# Reviewing a nanobody against an Actinoallomurus FHA domain-containing protein

The surface this nanobody covers is a patch of strands and neighbouring loops, where nonpolar side chains lie among acidic residues and arginines. It belongs to the target, an FHA domain-containing protein from Actinoallomurus.

Target sequence: MPAIAVQLAGVTSVFHDRFVIGTRRDCDLVLHDPDASPLHALLIPEGDGWQVEDMGSLRGVRVNGRLCTAAPLAKGDRLRLGGTTLVVVPILP

Starting nanobody (VHH, 122 residues): QVQLQESGGGLVQAGGSLRLSCAKSGRTYSVFRMGWFRQAPGKEREFVAAILLKFGATNYADSVKGRFTILRDKGMNTAYLQMNSLEPEDTAVYYCAAALTFGTGEEKYKFWGQGTQVTVSS

Modelled complex:
């Protein structure tokens, strides 16, 4: 089962299953960003890697500057959710 | 894998109410979203309602807003569709469906029940 490290503001979180990023307090990764949506993005394992899906957010999901409804994630990719940038590092088994 | 079983269909007069149930079993820990679709004779299957199991967020087709409510139990093993103010146009086979991901299209729902008939008489 692949894992993914997510770097946000100098803090690294590691996930081993799908997770939701957003401003709602019950998200798996909580953003404190007025420009991010309550349920913003879903990250889900896909094959041997990971992908991101936009959950109908107001500002969208950008991967390396490009607006995406869904996209595969590679090591070092930069996700922008509202005014917040995350760096993702899929961890190969 | 995930198995879905609908119940609660039947015959009801226009203006009446029904509650459909969908029980899931099998390997249910991966279900992200549950939804209801319906198919009337001679028509394409259409989306009715969906709910994110963990988060409780709901989505409805315009044709049922204000009349239908999708609900889940606390164990997240059963979804319900409360149908009020039923009209003859609501007559259809209603299908429960489950998805492992967010995506909104019908193709994202990987698991389907066998359907339950709802008939609304005038």
């Amino acid at each position: 089962m692949p894992a993914i490290a997510v770097q946000l503001a100098g803090v690294t979180s590691v996930f081993h299953d799908r997770f939701v990023i957003g401003t709602r307090r019950d998200c798996d990764l909580v953003l404190h960003d007025p420009d991010a949506s309550p349920l913003h993005a879903l990250l889900i394992p896909e094959g041997d890697g990971w992908q991101v899906e936009d959950m109908g957010s107001l500002r969208g999901v950008r991967v390396n500057g490009r607006l995406c409804t869904a996209a595969p994630l590679a090591k070092g990719d930069r996700l922008r959710l509202g005014g917040t940038t995350l760096v993702v590092v899929p961890i190969l088994p | 894998q995930v198995q879905l079983q609908e119940s609660g269909g039947g015959l009801v007069q226009a203006g009446g109410s029904l509650r459909l149930s969908c029980a899931k079993s099998g390997r249910t820990y991966s279900v992200f979203r549950m939804g209801w679709f319906r198919q009337a004779p001679g028509k394409e299957r259409e989306f009715v309602a969906a709910i994110l199991l963990k988060f409780g967020a709901t989505n409805y087709a315009d044709s049922v807003k204000g009349r239908f409510t999708i609900l889940r139990d606390k164990g997240m093993n059963t979804a319900y569709l409360q149908m009020n103010s039923l009209e003859p146009e609501d007559t259809a086979v209603y299908y429960c469906a489950a998805a492992l991901t967010f995506g909104t299209g019908e193709e994202k729902y990987k698991f389907w029940g066998q359907g339950t008939q709802v008939t609304v008489s005038s």

The target's strands contribute Val20, Leu42, Ile44, Glu53 and Asp54, and its loops contribute Asp17, Arg18, Arg24, Asp26, Cys27, Asp28, Leu39 and Met55. The nanobody meets this surface with its binding loops, CDR1, CDR2 and CDR3. Numbering runs sequentially along each chain and follows no antibody scheme.

All structures and changes in binding described here are computed, not measured. Each design mutates the incumbent, the best binder so far, and is compared with it.

## S30V

Ser30, in CDR1, forms a backbone hydrogen bond with the target's Arg18. Per the model, binding after S30V moves downward, and the starting design remains the incumbent.

The variant has no reliable placement on the target. Valine keeps the backbone groups but replaces a small polar side chain with a branched nonpolar one, which may suit this loop less well.

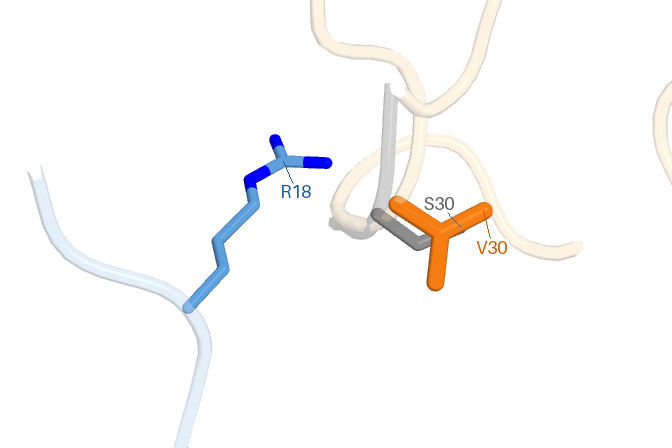
S30V beside target Arg18, with the old side chain in gray, the new one in orange and target residues in blue. Each close-up shows one of several predicted models, with close polar atoms joined by dashes; the text goes by what most predictions agree on, which may be fewer bonds.

## T101S

Thr101, in CDR3, hydrogen-bonds to the target's Glu53. For the binder carrying T101S, predicted association is favored over the incumbent, and the mutation is carried forward.

Ser101 only grazes the target's Leu42, Ile44 and Glu53, and the hydrogen bond is gone, so the contacts do not explain the gain. Possibly a smaller, unbranched residue lets CDR3 settle more easily against the strands.

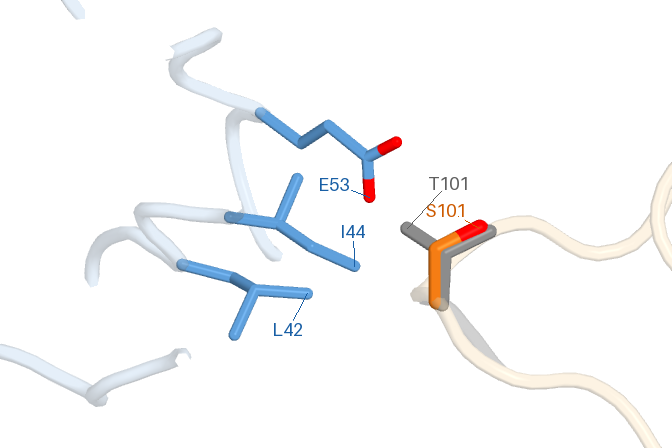
T101S with target Leu42, Ile44 and Glu53.

## A57G

Ala57, in CDR2, lightly brushes the target's Leu39. With A57G installed, the nanobody is expected to be an inferior binder, so alanine stays.

Gly57 makes no lasting contact with the target. The lost methyl group may matter directly, or glycine's added flexibility may make the loop costlier to hold in its bound shape.

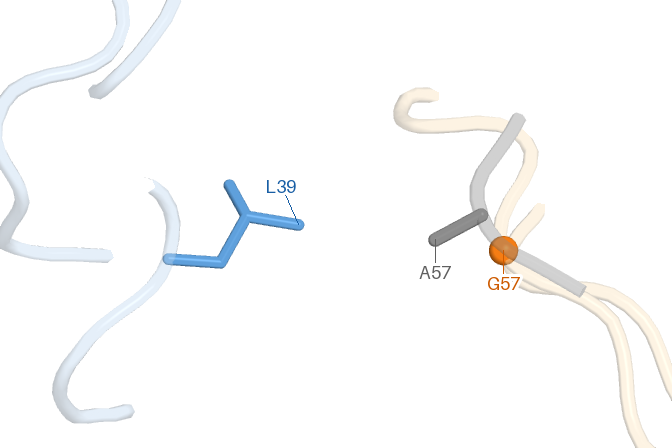
A57G near target Leu39.

## L52D

Leu52, in CDR2, makes glancing contact with the target's Leu39 and Met55. What L52D does to predicted binding is reduce it sharply, and the incumbent stands.

No dependable complex emerges. A carboxylate is costly to strip of water beside nonpolar residues, and the loop may also rely on leucine's particular shape.

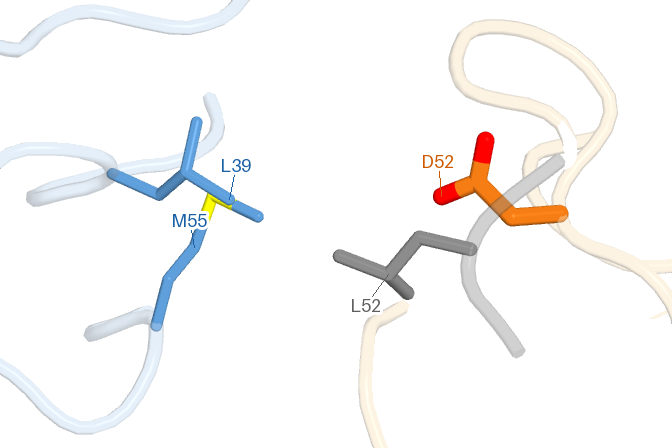
L52D with target Leu39 and Met55.

## K54R and F102Y

Lys54, in CDR2, forms a salt bridge with the target's Asp28. Phe102, in CDR3, has a backbone hydrogen bond to the target's Glu53 and rests against its Met55. The variant with K54R and F102Y is computed to bind more strongly than the incumbent, and both mutations are carried forward.

Arg54 keeps the salt bridge and adds a hydrogen bond to the backbone of target Asp26. Tyr102 keeps the phenylalanine's contacts and also lies against target Asp54. Either addition could help, and their contributions cannot be separated.

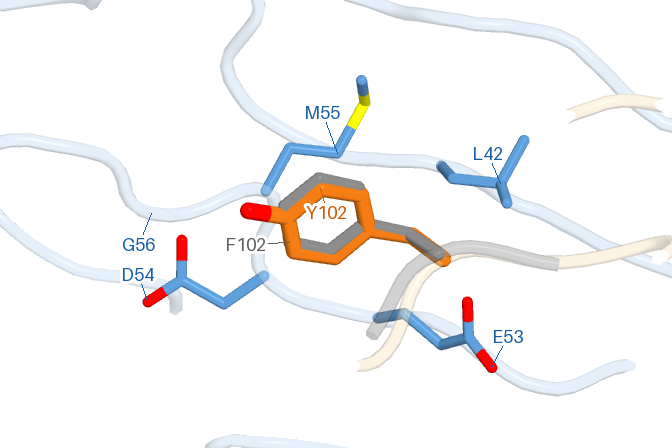
F102Y among target Leu42, Glu53, Asp54, Met55 and Gly56.

## A57G with Arg54 in the loop

Ala57 still sits at the fringe of the target's Leu39, now in a binder carrying Arg54, Ser101 and Tyr102. Relative to this incumbent, A57G is predicted to bind far worse, and it is dropped.

Glycine again has no stable hold on the target. A loss in both backgrounds suggests that alanine does more than its faint contact implies, perhaps by restraining CDR2.

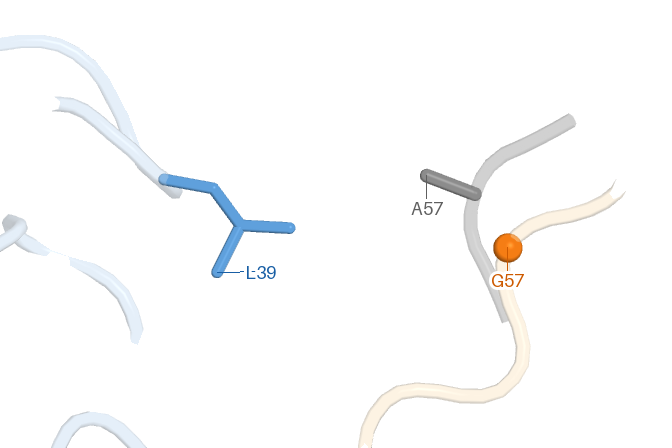
A57G beside target Leu39.

## V31W and Y102R

Val31, in CDR1, forms a backbone hydrogen bond with target Arg18. Tyr102 has a backbone hydrogen bond to target Glu53 and lies against target Asp54 and Met55. Per the model, binding after V31W and Y102R moves steeply downward, and neither is kept.

The variant cannot be placed with confidence. Tryptophan may be too bulky, or arginine may sit poorly beside the target's nonpolar Met55, but neither mutation can be blamed alone.

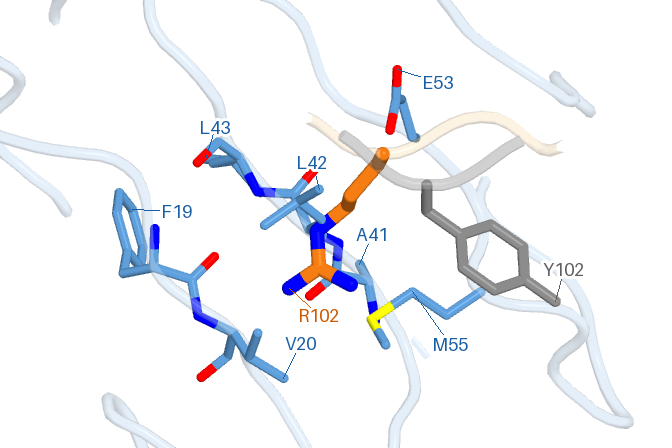
Y102R, overlaid on the earlier design's pose, near target Val20, Leu42, Glu53 and Met55.

## V31Y

Val31 engages the target through its backbone hydrogen bond to Arg18. For the binder carrying V31Y, modelled association is favored, and this design becomes the incumbent.

Tyr31 lies across the target's Arg18, Val20, Leu42 and Met55, and the interface rearranges around it. Binder Arg27 gains a salt bridge to target Asp17, and binder Leu100 now leans on target Arg18. Binder Ser30 trades its backbone bond with target Arg18 for a hydrogen bond to target Asp28, while binder Phe32 gives up its packing against target Arg18 and Val20.

The ring probably covers nonpolar surface that valine cannot reach. The gain belongs to this single mutation, though part of it may come through the neighbours' new contacts.

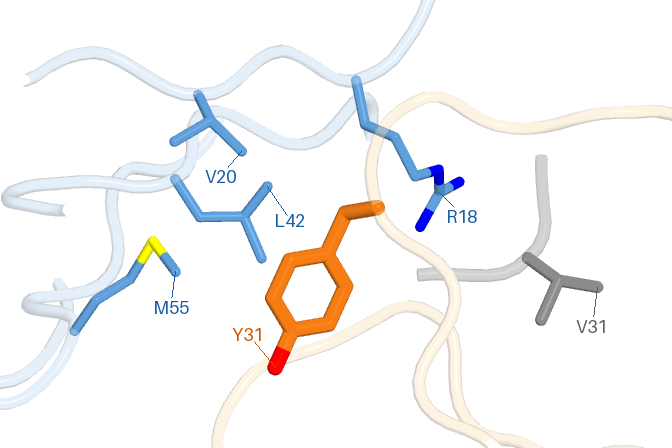
V31Y with target Arg18, Val20, Leu42 and Met55, the old binder overlaid on the new pose.

## F55T and Y102F

Phe55, in CDR2, nestles against the target's Val20, Arg24, Asp26 and Leu39, with a backbone hydrogen bond to Arg24. Tyr102 covers the target's Glu53, Asp54 and Met55, with its backbone bond to Glu53. Together, F55T and Y102F greatly reduce predicted binding, and the incumbent stays.

There is no trustworthy pose to inspect. Phe102 is accommodated in earlier designs, so suspicion falls on removing the large ring at position 55, although this pair does not isolate it.

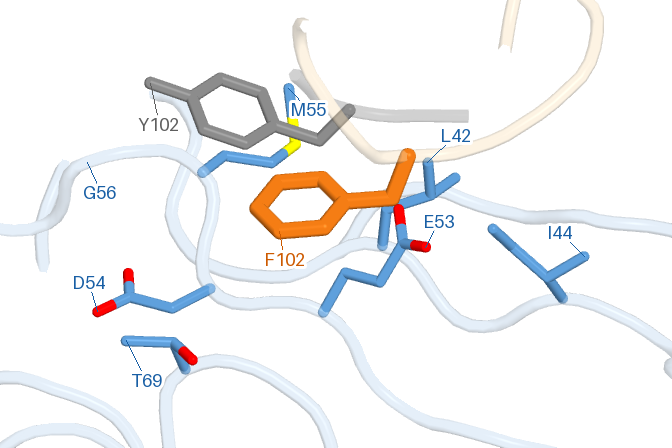
Y102F, overlaid on the earlier design's pose, near target Leu42, Ile44, Glu53, Asp54 and Met55.

## R27K and L100Q

Arg27, in CDR1, forms a salt bridge with target Asp17. Leu100, in CDR3, lies against target Arg18 and makes a backbone hydrogen bond to it. The variant with R27K and L100Q is computed to bind much less strongly than the incumbent and is set aside.

Lys27 has no persistent contact, and Gln100 only skims the target's Arg18, Leu42 and Ile44. Binder Ser30 loses its bond to target Asp28. Binder Tyr31 comes off target Arg18 and Val20, which binder Phe32 now covers along with target Leu42. Much of the arrangement that arrives with Tyr31 is thus undone, suggesting that it depends on Arg27, Leu100 or both.

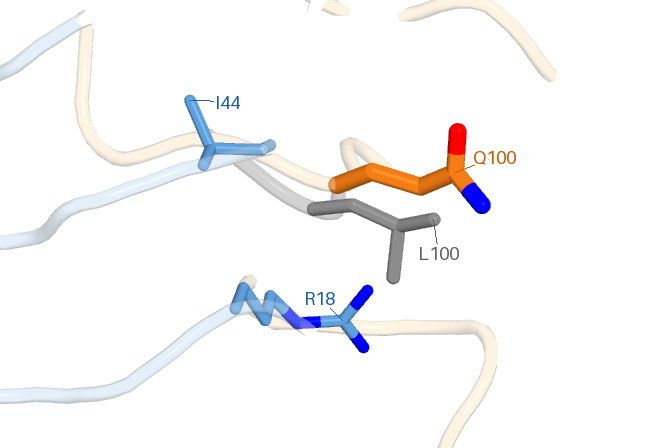
L100Q with target Arg18 and Ile44.

## L52M

Leu52 has only marginal contact with the target's Leu39 and Met55. With L52M installed, the nanobody is predicted to be a far inferior binder, so leucine stays.

Met52 does pack against target Met55, but binder Tyr31 loses its contact with that residue. The links from binder Arg27 to target Asp17 and from binder Ser30 to target Asp28 also disappear. The longer side chain may compete with Tyr31 and shift CDR1. Since aspartate also fares badly, the position seems to need leucine's shape as well as its nonpolar character.

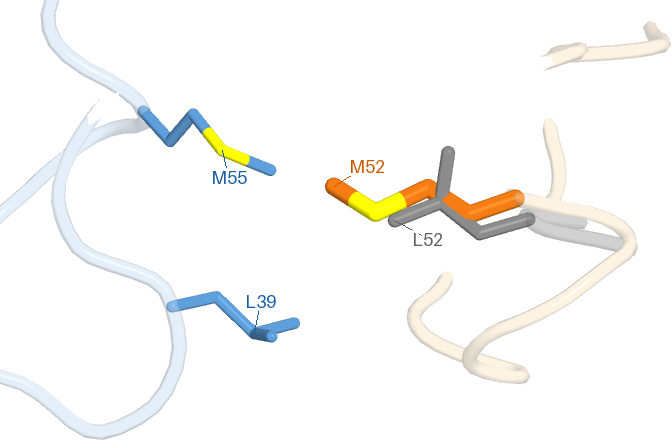
L52M beside target Leu39 and Met55.

## Y31F and L100F

Tyr31 spans the target's Arg18, Val20, Leu42 and Met55, while Leu100 holds that same arginine through packing and a backbone hydrogen bond. Relative to the incumbent, Y31F with L100F is expected to bind far worse, and neither mutation is retained.

The model finds no convincing binding mode. A new ring at position 100 could crowd target Arg18, or the tyrosine hydroxyl could matter in a way the contacts do not show.

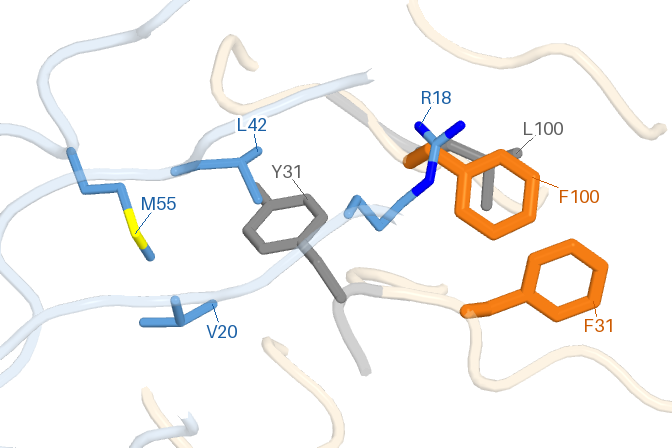
L100F and Y31F, overlaid on the earlier design's pose, with target Arg18, Val20, Leu42 and Met55.

## R54H and L100E

Arg54 pairs with target Asp28 and hydrogen-bonds to the backbone of target Asp26. Leu100 has its packing and backbone bond with target Arg18. Per the model, binding after R54H and L100E falls a long way, leaving the incumbent in place.

The variant's position on the target is uncertain. Histidine is shorter and mostly neutral, so it probably cannot sustain the salt bridge. Glutamate might seem a natural partner for target Arg18, but it replaces nonpolar packing and brings negative charge to an already acidic site.

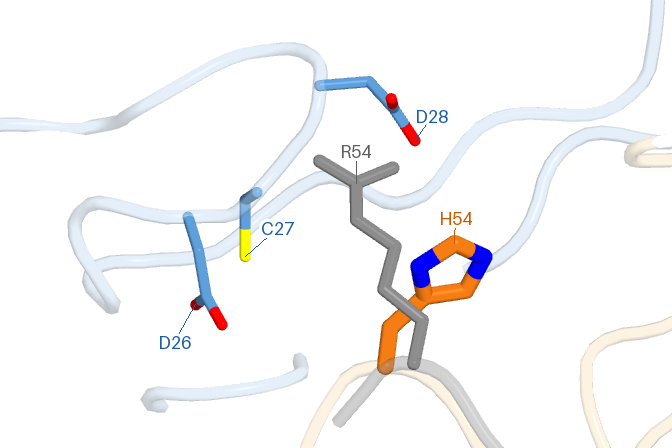
R54H, overlaid on the earlier design's pose, with target Asp26, Cys27 and Asp28.

## R54K and Y102T

Arg54 engages the target's Asp28 side chain and Asp26 backbone. Tyr102 lies over the target's Glu53, Asp54 and Met55, with a backbone bond to Glu53. What R54K and Y102T do to predicted binding is improve it, and this design becomes the incumbent.

Lys54 keeps the arginine's interactions, so the bond to target Asp26 does not require arginine. Thr102 gives up target Asp54, retains the other contacts and adds a further hydrogen bond to target Glu53. A hydroxyl close to the backbone plausibly suits that acidic residue, though the credit belongs to the pair. Binder Tyr29 also gains packing against target Arg18.

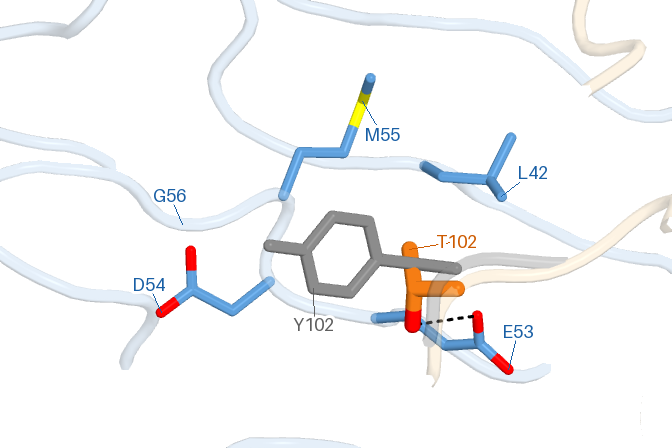
Y102T among target Leu42, Glu53, Asp54, Met55 and Gly56.

## Y29F

Tyr29, in CDR1, rests against the target's Asp17 and Arg18. The Y29F variant is computed to bind about as strongly as the incumbent, which is retained.

Phe29 keeps the contact with target Arg18 and loses that with target Asp17. The hydroxyl therefore appears to contribute little.

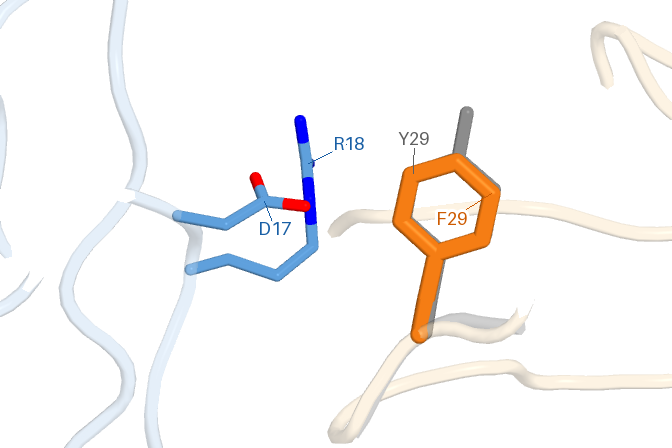
Y29F with target Asp17 and Arg18.

## R27K and F55L

Arg27 pairs with target Asp17. Phe55 sits among the target's Val20, Arg24, Asp26, Cys27 and Leu39, with its backbone bond to Arg24. Relative to the incumbent, R27K with F55L is predicted to bind far worse, and both are discarded.

No reliable pose results. Lysine lacks arginine's reach and broad hydrogen-bonding group, and leucine lacks phenylalanine's flat face. Either could matter, as neither position is tested alone.

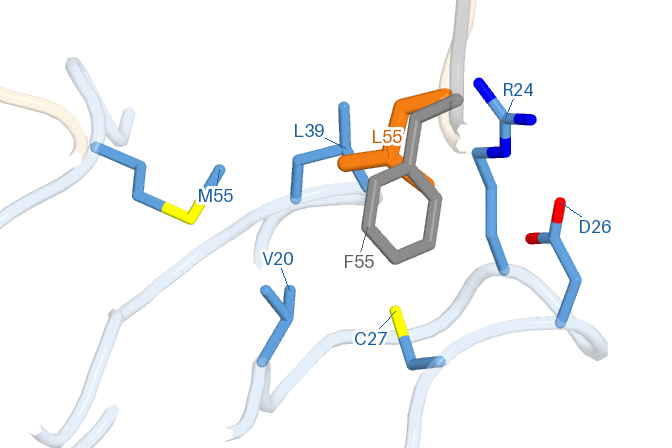
F55L, overlaid on the earlier design's pose, near target Val20, Arg24, Asp26, Cys27 and Leu39.

## Y29E and S101I

Tyr29 lies against target Asp17 and Arg18, and Ser101 just reaches target Leu42, Ile44 and Glu53. Per the model, binding after Y29E and S101I moves sharply downward, so the incumbent stands.

The complex is too uncertain to yield contacts. Glu29 removes a ring and could be repelled by target Asp17. Ile101 adds branched bulk where serine already outperforms threonine, which would fit a preference for a small residue there.

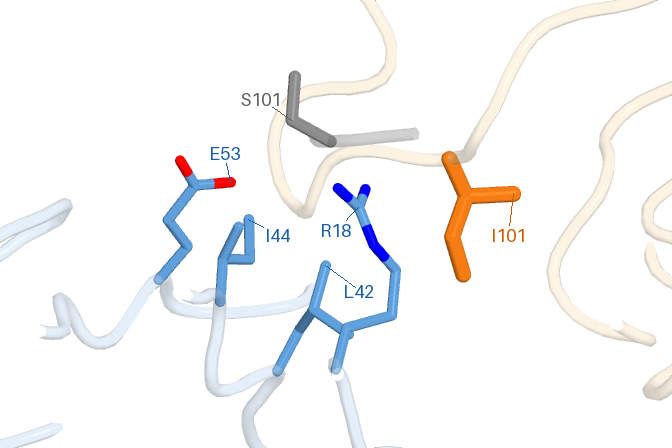
S101I with target Arg18, Leu42, Ile44 and Glu53.

## K54I

Lys54 forms a salt bridge with target Asp28 and a hydrogen bond to the backbone of target Asp26. For the binder carrying K54I, predicted association is strongly disfavored relative to the incumbent, and lysine stays.

The model cannot settle on a placement. Isoleucine's side chain can make neither interaction. With lysine and arginine both accommodated, and histidine part of a much poorer design, this points to a need for a long, positively charged residue.

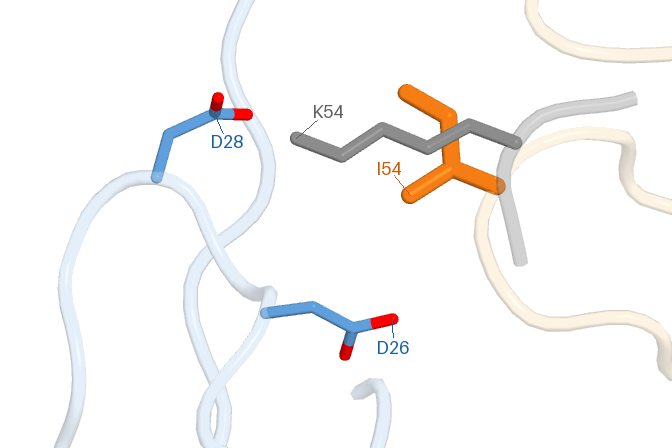
K54I, overlaid on the earlier design's pose, with target Asp26 and Asp28.

## V31Y, T101S and F102T together

The best design overall is the incumbent established by R54K and Y102T. Position 54 is back to its original lysine, so the net mutations are V31Y, T101S and F102T. It is predicted to bind far better than the starting design, and its interface is modelled with confidence.

Final sequence: QVQLQESGGGLVQAGGSLRLSCAKSGRTYSYFRMGWFRQAPGKEREFVAAILLKFGATNYADSVKGRFTILRDKGMNTAYLQMNSLEPEDTAVYYCAAALSTGTGEEKYKFWGQGTQVTVSS

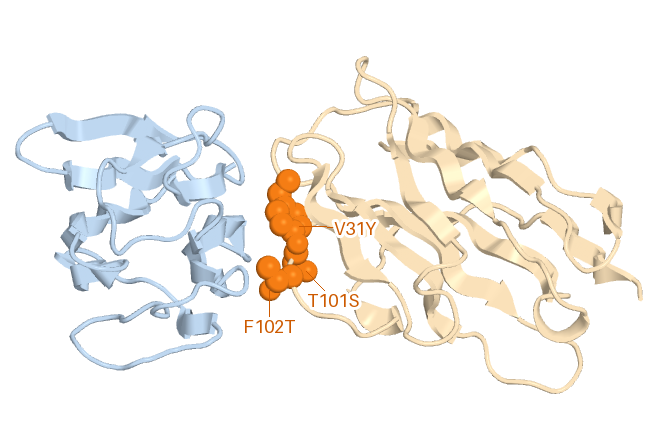
The whole final complex, with the target in pale blue, the binder in pale orange and side chains that differ from the start as orange spheres.

## What this target wants from a binder

The predictions favor aromatic cover for the target's nonpolar residues. Binder Tyr31 spans target Arg18, Val20, Leu42 and Met55, and has the support of a single mutation. Binder Phe55 covers target Val20, Leu39 and the loop around Asp26, although its evidence comes from paired mutations.

Around this core, they favor polar partners for the target's acids. The binder offers Lys54, or arginine in its place, and Ser30 to target Asp28, Arg27 to target Asp17, and Thr102 to target Glu53. Target Arg18 is met by packing from binder Leu100, which also makes a backbone hydrogen bond, and from tyrosine or phenylalanine at binder position 29. The binder's Leu52, Ala57 and small Ser101 are favored despite their slight contact.

On the binder, the predictions argue against removing the charge at 54, and against valine at 30, glycine at 57, and aspartate or methionine at 52. Less directly, through paired mutations, they disfavor shrinking Phe55, replacing Arg27 or Leu100, and adding acid at 29 or bulk at 101. Even a conservative mutation that gains a local contact can lower predicted binding while contacts in another loop are lost, so each needs judging across the whole interface.